The target is a restriction endonuclease type IV Mrr domain-containing protein from a Thermoprotei archaeon.

Target sequence, which may be a single domain of the protein: MKNLVVDLVAQELLKRGLSVERSKSISGVSGVEHVFDVVGVKDGEVVLAVDCLEGLADQTSIVSLWLKLFDTEISKYVLVVAGEISSEAERMIEEFEIKVLSFSADDVDGFSRSFEELLEVL

Starting nanobody, numbered sequentially along the chain: QVQLVESGGGLVQAGGSLRLSCAASGILLQFAATAWYRQDPGKQRALVARIIPGDITNYDDSVKGRFTISRDNAKNTVHLQMNSLKPEDTAVYYCNAYKLMRRTHYWGQGTQVTVSS

Structure prediction before any mutation:
């Protein structure tokens, strides 16, 4: 399911004229290397990073993600959840103002439209 | 509404210590970038110390080993312990919080630190 999400995201970024890099390692200010599932690049700059979480997105998952975003200083970001989000994680996502999309294999076209719409407001 | 309120500034002899405090509301400092900046007359604010989620810290070279930034999550406060103070540390010190996704900095009112010879 994650591979399908990555492929769909990559296709949408390509349609918008971005170069796409998968499993992209970005160095944090701490010196730690962090991996993003997909990044869109324009003129040598990362203009969007995207990760996919399968299954339950819980508090631990969101905290880990948040630390990665701060260490890499990435603010143009989308989290795709292919599964459930716990109540604690939902509160953190809202507090952090992380852009989140849900993915279901039963509605691939719905996901693609939602992702396209989100890109227009980033 | 994000609000930051500094305290702890004042006049101190060289070699002395001060502890600056910043109380925050409208933002959870545990999950924000928080920093102390200084400003000299006619100059831009300059980073002194920063703490981000995960307790990763950065210091300006001039204060390493003398200043310590820390955060109290229960009180939602950030602190700057300033030891071995020098006259060149004299400045207005500002608390700053940064919301990553809004790319927005929030500032306190500033507190004067004056170090006499």
């Amino acid at each position: 399911m994650k591979n399908l999400v990555v492929d769909l995201v990559a296709q949408e970024l390509l349609k918008r004229g971005l170069s796409v890099e998968r499993s992209k390692s970005i160095s944090g200010v701490s010196g730690v290397e962090h991996v993003f599932d997909v990044v869109g690049v324009k003129d040598g700059e990362v203009v969007l990073a995207v990760d996919c979480l399968e299954g339950l997105a819980d508090q631990t998952s969101i905290v880990s993600l948040w630390l990665k975003l701060f260490d890499t200083e990435i603010s143009k970001y989308v989290l795709v959840v292919a599964g459930e989000i716990s109540s604690e994680a939902e509160r953190m996502i809202e507090e952090f103002e992380i852009k989140v999309l849900s993915f279901s294999a039963d509605d691939v076209d719905g996901f693609s439209r939602s992702f396209e719409e989100l890109l227009e407001v980033l | 509404q994000v609000q930051l309120v500094e305290s702890g500034g004042g006049l101190v002899q060289a070699g002395g210590s001060l502890r600056l405090s910043c109380a925050a509301s409208g933002i959870l400092l545990q999950f924000a970038a928080t920093a102390w900046y200084r400003q000299d007359p006619g100059k831009q604010r300059a980073l002194v110390a920063r703490i981000i989620p995960g307790d990763i810290t950065n210091y300006d070279d001039s204060v390493k080993g003398r200043f310590t930034i820390s955060r109290d999550n229960a009180k939602n406060t950030v602190h700057l312990q300033m030891n071995s103070l020098k006259p060149e540390d004299t400045a207005v010190y500002y608390c700053n919080a940064y919301k990553l996704m809004r790319r927005t900095h929030y500032w306190g009112q500033g507190t004067q630190v004056t170090v006499s010879s």

All structures and effects described here are computed predictions, and none has been measured in an experiment.

Round 1 makes the replacement M101T in the binder's CDR3, where the methionine lies against target W66, L69, S75 and E97. With M101T in place, predicted binding is stronger than for the starting design, and the variant becomes the reference, the best design so far. T101 hydrogen-bonds to target E97 and the backbone of F96, and the binder shifts. Its F31 leaves target W66 for E95 and its P53 leaves F70, while R50 gains F70 and I52 gains W66. The benefit may come from the new hydrogen bonds, the repacking, or both.

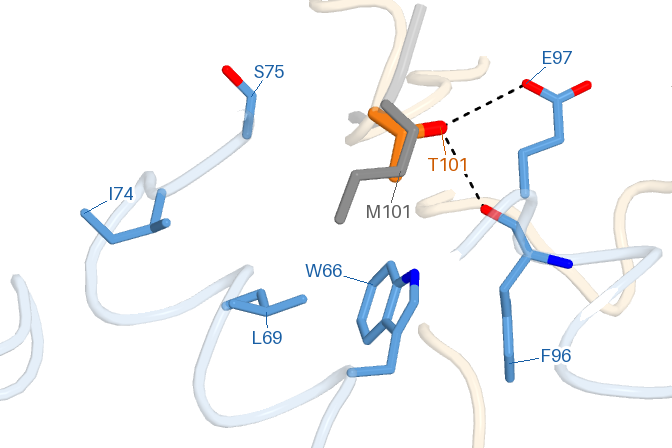
M101T beside target W66, L69, S75, F96 and E97, with the old side chain gray, the new one orange and target residues blue. The close-ups each come from a single predicted structure, whose polar contacts are dashed; the text follows the consensus of the predictions, so the two can differ.

In round 2 the binder is altered by L100F, at a CDR3 leucine that rests on W66, L69 and F70 of a target helix. Its predicted grip is thereby greatly loosened, and the reference stands. No reliable pose emerges. Both residues are hydrophobic, so the likely problem is shape: a rigid ring may not fit where the branched leucine does.

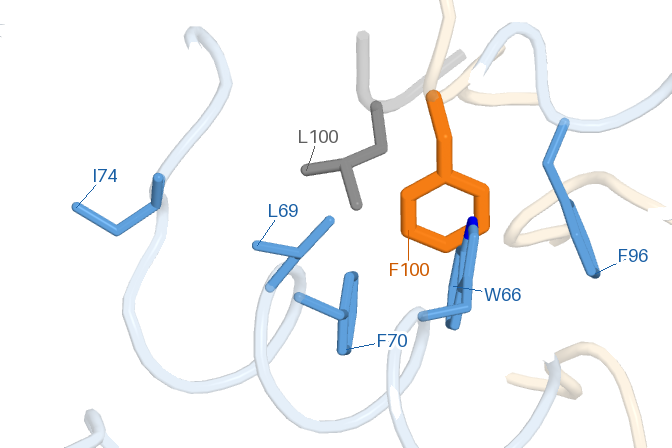
L100F laid onto the reference pose, near target W66, L69 and F70.

Round 3 tests P53D in CDR2, where the proline contacts target W66 and F96. The computed affinity of this variant comes out far behind that of the reference, and the proline is kept. The model cannot place the variant with confidence. Aspartate probably pays to bury its charge against aromatic rings, and the loop also loses proline's backbone restraint.

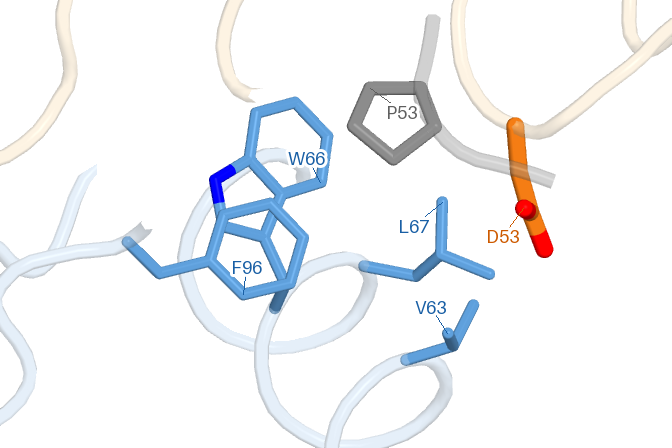
P53D superimposed on the reference pose, with target V63, W66, L67 and F96.

Round 4 introduces R50L at a CDR2 arginine that lies against target F70. With this replacement, binding is predicted to be much weaker than for the reference, so R50 stays. The docking becomes uncertain. Although leucine might seem a natural partner for phenylalanine, arginine reaches further and its flat, charged end can interact favorably with an aromatic ring, which may matter more here.

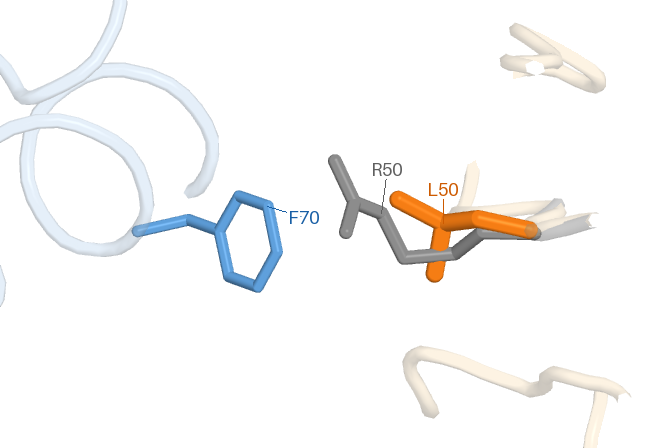
R50L laid onto the reference pose, next to target F70.

Round 5 alters the binder by R102K, at a CDR3 arginine that forms a salt bridge with target E97. The modelled grip loosens sharply, and the reference is unchanged. K102 only grazes E97. Binder K99 takes up a salt bridge to that glutamate but no longer packs against it, and T101 loses its hydrogen bond to the target F96 backbone. Positive charge alone appears insufficient, perhaps because lysine lacks arginine's length and broad hydrogen-bonding head.

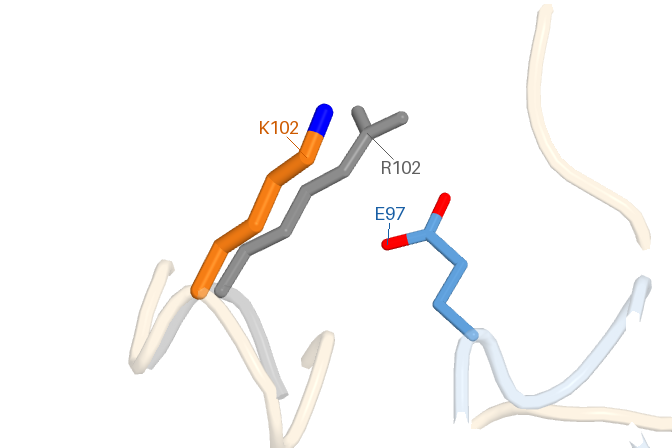
R102K and target E97.

Round 6 combines P53R and G54R in CDR2 with R103K in CDR3. In the reference, P53 contacts target W66 and F96, G54 just brushes V63, and R103 lies against S75 and hydrogen-bonds to it. The variant's predicted affinity falls far behind, and all three replacements are dropped. No dependable pose is found. Two large, charged side chains may crowd the target's hydrophobic surface, although no single replacement can be blamed.

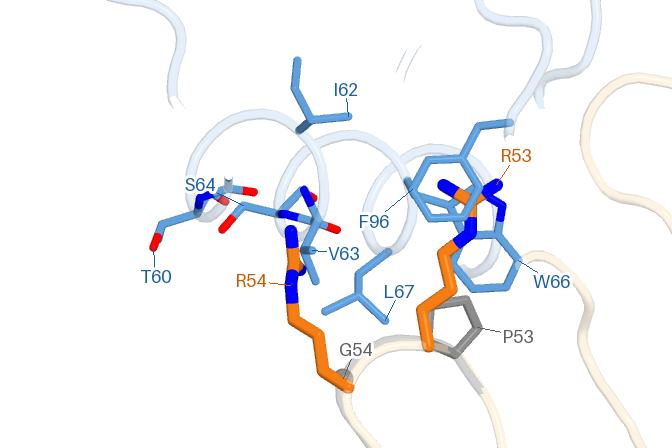
P53R and G54R laid onto the reference pose, near target V63, W66, L67 and F96.

Round 7 tests R102L, at the binder arginine that pairs with target E97. With leucine in place, computed binding is far weaker than for the reference, which is retained. L102 makes no lasting contact with the target. Binder K99 also loses its hold on E97 and the E95 backbone, and I52 loses F70. Together with the lysine result, this suggests that the arginine salt bridge helps to position neighboring parts of the binder.

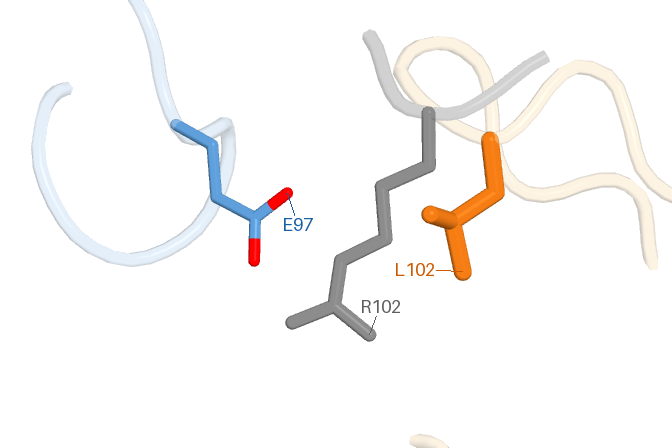
R102L and target E97.

In round 8 the binder is altered by K99N. This CDR3 lysine hydrogen-bonds to the backbone of target E95 and lies along E97. The expected grip is thereby loosened considerably, and K99 is kept. The variant has no trustworthy pose. Asparagine can donate hydrogen bonds, but it is probably too short to reach the same backbone, and it offers no positive charge to this acidic patch.

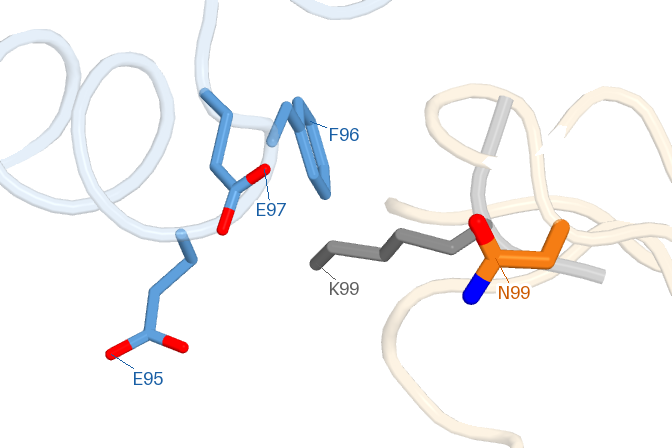
K99N near target E95, F96 and E97.

Round 9 combines R50T in CDR2 with Y98D and L100M in CDR3. All three original residues contact target F70, and L100 also meets W66 and L69. Set against the reference, the variant comes out far behind in predicted affinity and is discarded. Its placement is unresolved. Shortening two side chains and bringing a negative charge near F70 plausibly dismantles the packing around that ring, but the individual effects cannot be separated.

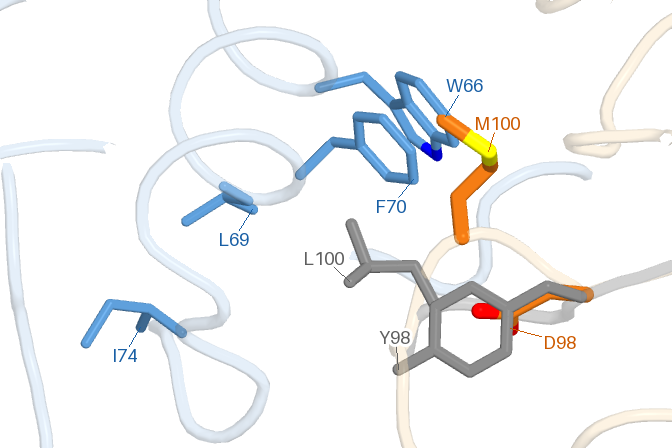
L100M and Y98D superimposed on the reference pose, with target W66, L69, F70 and I74.

Round 10 makes F31D in CDR1, where the binder's phenylalanine rests on M92, E95 and F96 of a second target helix. With F31D in place, modelled binding is much weaker than for the reference, and F31 remains. The prediction settles on no convincing pose. Aspartate removes a large nonpolar surface and would put a negative charge near target E95, both likely penalties.

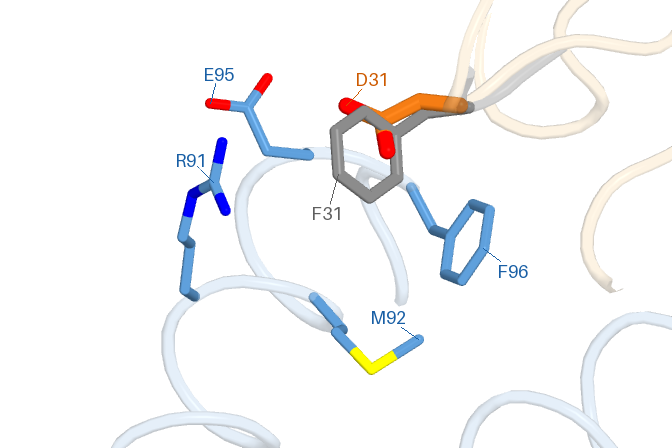
F31D laid onto the reference pose, beside target R91, M92, E95 and F96.

Round 11 alters the binder by A32V in CDR1 and by Y98F and R103N in CDR3. Beforehand, A32 scarcely reaches target W66, Y98 contacts F70, and R103 hydrogen-bonds to and rests on S75. The predicted grip is thereby tightened, and all three replacements join M101T in the new reference. V32 remains marginal at W66, F98 keeps the contact with F70, and N103 only skims S75. Binder K99 gains a salt bridge with target E97. That bridge may help, although it also appeared with R102K, and the gain cannot be assigned to any one replacement.

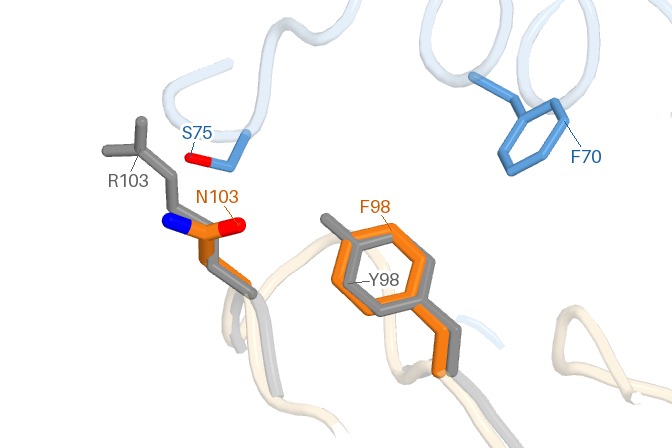
R103N and Y98F with target S75 and F70.

Round 12 tests N103E, at the binder asparagine that hardly contacts target S75. The variant's computed affinity comes out far behind that of the reference, so N103 is retained. E103 packs against S75 and hydrogen-bonds to it, but the binder moves. Its F31, P53 and I56 regain their starting contacts with target W66, F70 and S30, respectively, while F31 loses E95, R50 loses F70 and I52 loses W66. The local hydrogen bond apparently does not compensate for a less favorable overall arrangement.

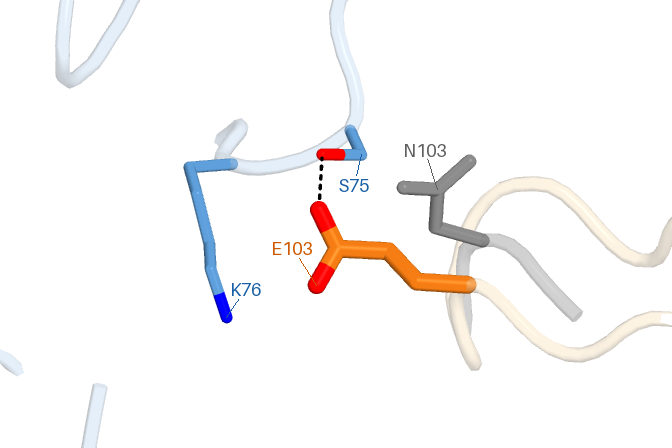
N103E beside target S75 and K76.

Round 13 introduces F98L, at the binder's CDR3 ring that meets target F70. With leucine there, predicted binding is far weaker than for the reference, and F98 stays. No pose is well supported. Tyrosine and phenylalanine both maintain this contact, so the position seems to need an aromatic ring, and hydrophobicity alone appears not to be enough.

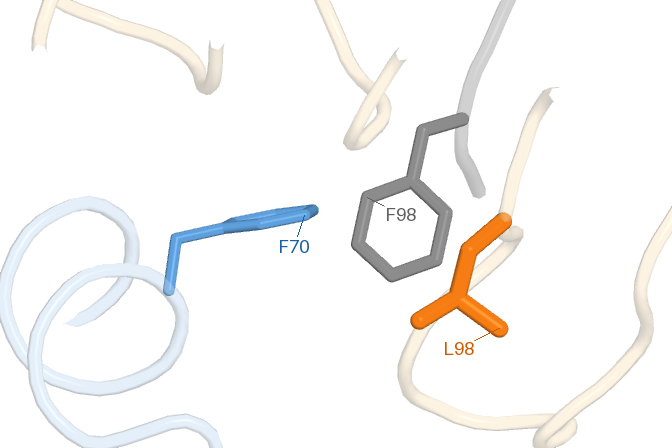
F98L next to target F70.

In round 14 the binder is altered by A33G, at a CDR1 alanine that touches target F70. Its modelled grip is thereby greatly loosened, and the replacement is rejected. G33 makes only glancing contact with F70, and the binder shifts much as with N103E: F31 moves from target E95 to W66, P53 gains F70 and I56 gains S30, while R50 loses F70 and I52 loses W66. The alanine methyl group probably helps to seat F70, and glycine may also make the backbone too flexible.

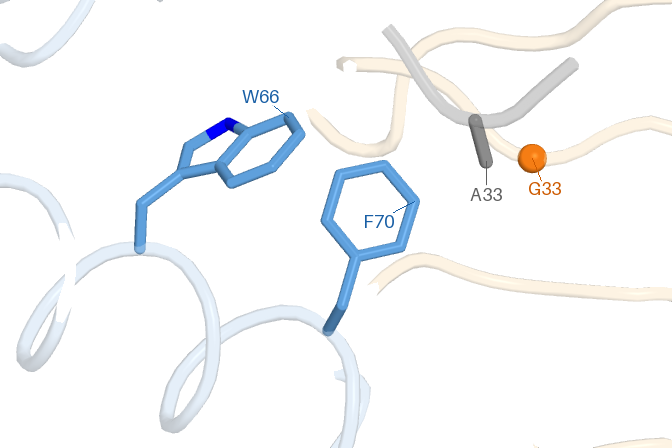
A33G near target W66 and F70.

Round 15 combines A33Y in CDR1 with R50I and I56M in CDR2. Binder A33 and R50 both contact target F70, and I56 lies against L67. In predicted affinity this variant trails the reference by a wide margin, and none of it is carried forward. The binder cannot be docked reliably. Tyrosine may overfill the space beside F70, and R50 is lost as in other unsuccessful variants, but this round does not isolate a cause.

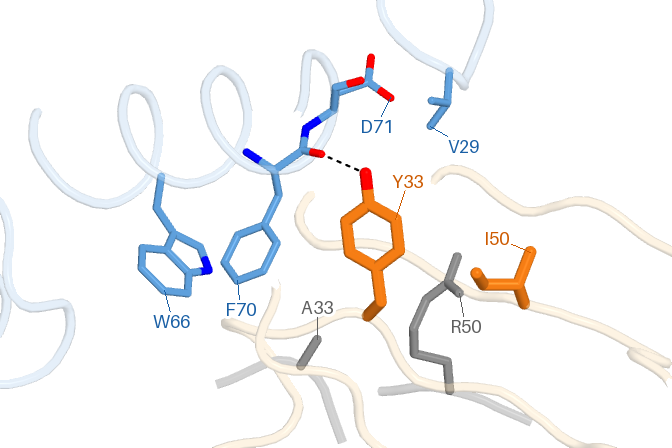
A33Y and R50I with target V29, W66, F70 and D71.

Round 16 makes I56E, at the binder isoleucine resting on target L67. With I56E in place, binding is expected to be much weaker than for the reference, which stands. E56 all but loses contact with L67. A charged side chain that prefers water is probably a poor cover for this leucine.

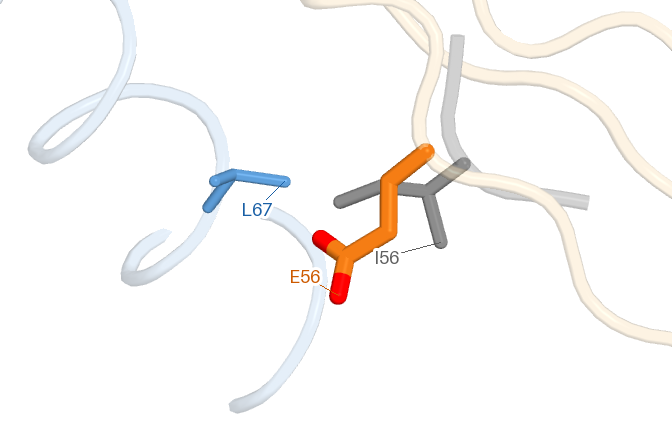
I56E beside target L67.

Round 17 alters the binder by I52P, at a CDR2 residue spanning target W66, L67 and F70. The computed grip slackens severely, and I52 is kept. The resulting pose is unreliable. Proline likely covers less of this hydrophobic helix face, and it may distort the loop by standing directly before binder P53.

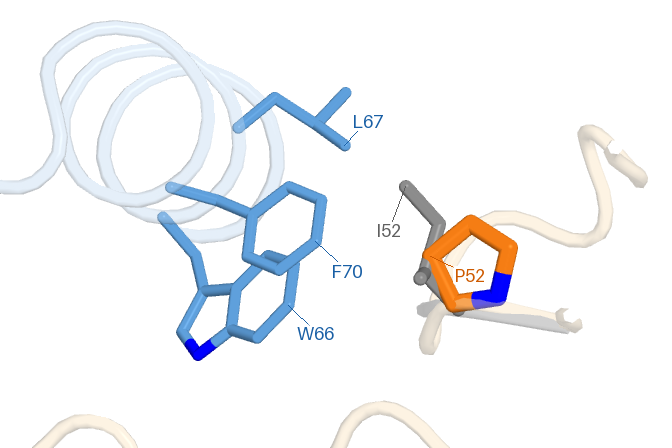
I52P laid onto the reference pose, with target W66, L67 and F70.

Round 18 tests F31K, at the binder ring that contacts target M92, E95 and F96. The variant's predicted affinity comes out far behind that of the reference, and F31 is retained. K31 finds no stable partner, despite the acidic E95, and the binder is displaced. Its R50 leaves target F70 for a salt bridge with D71 and its L47 meets S30, while P53 loses F96 and K99 loses the E95 backbone. Since both charges fare badly at position 31, nonpolar packing is probably what this site needs.

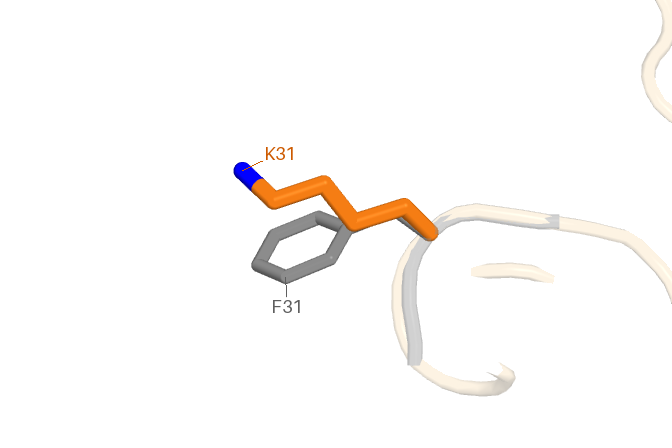
F31K, with the old binder laid onto the new pose and no target residue near enough to be drawn.

Round 19 makes T101M, at the binder threonine that hydrogen-bonds to the target F96 backbone and contacts E97. With methionine restored, predicted binding is stronger than for the reference, and the replacement is kept. M101 gives up the hydrogen bond but lies against target L69, S75 and E97. Opposite replacements thus win in rounds 1 and 19, which suggests that the preference depends on context. With the round 11 replacements present, methionine's wider packing may be worth more than threonine's hydrogen bond.

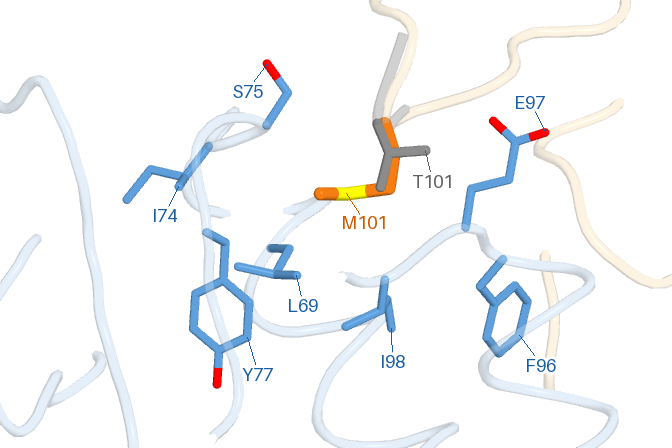
T101M among target L69, I74, S75, F96 and E97.

This variant is the best design overall. It differs from the start by A32V, Y98F and R103N, has a confidently modelled interface, and is predicted to bind far more strongly.

Final sequence: QVQLVESGGGLVQAGGSLRLSCAASGILLQFVATAWYRQDPGKQRALVARIIPGDITNYDDSVKGRFTISRDNAKNTVHLQMNSLKPEDTAVYYCNAFKLMRNTHYWGQGTQVTVSS

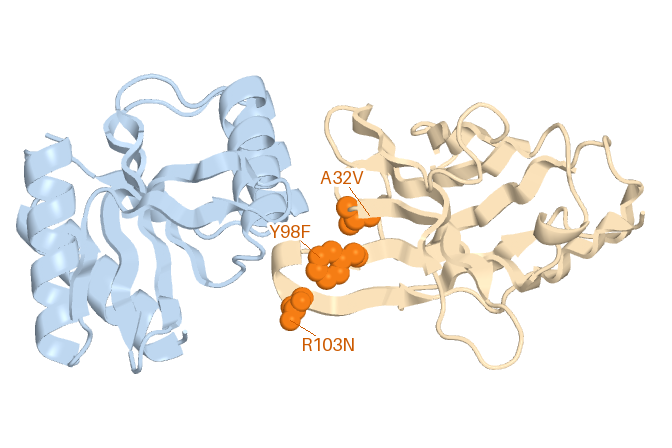
The final complex, with the target pale blue, the binder pale orange and the side chains that differ from the start shown as orange spheres.

For this target, the predictions favor closely fitted, mostly nonpolar packing on the helix bearing W66, L67, L69 and F70. Target F70 is best surrounded by a small alanine at binder position 33, arginine at 50, an aromatic ring at 98 and branched aliphatic residues at 52 and 100. Binder I56 covers L67, and P53 bridges W66 and F96. The second helix, from R91 to F96, suits a hydrophobic ring at binder position 31.

At target E95 and E97, the predictions favor long, basic side chains, specifically binder K99 and R102. Position 101 accepts threonine or methionine, with methionine preferred in the final context, and position 103 does not appear to need its hydrogen bond to target S75. The changes to avoid are charge at binder positions 31, 53 and 56, glutamate at 103, glycine at 33, proline at 52 and shorter side chains at 50, 99 and 102. Even the conservative replacements L100F, F98L and R102K greatly weaken predicted binding, so side-chain shape seems to matter here alongside chemical class.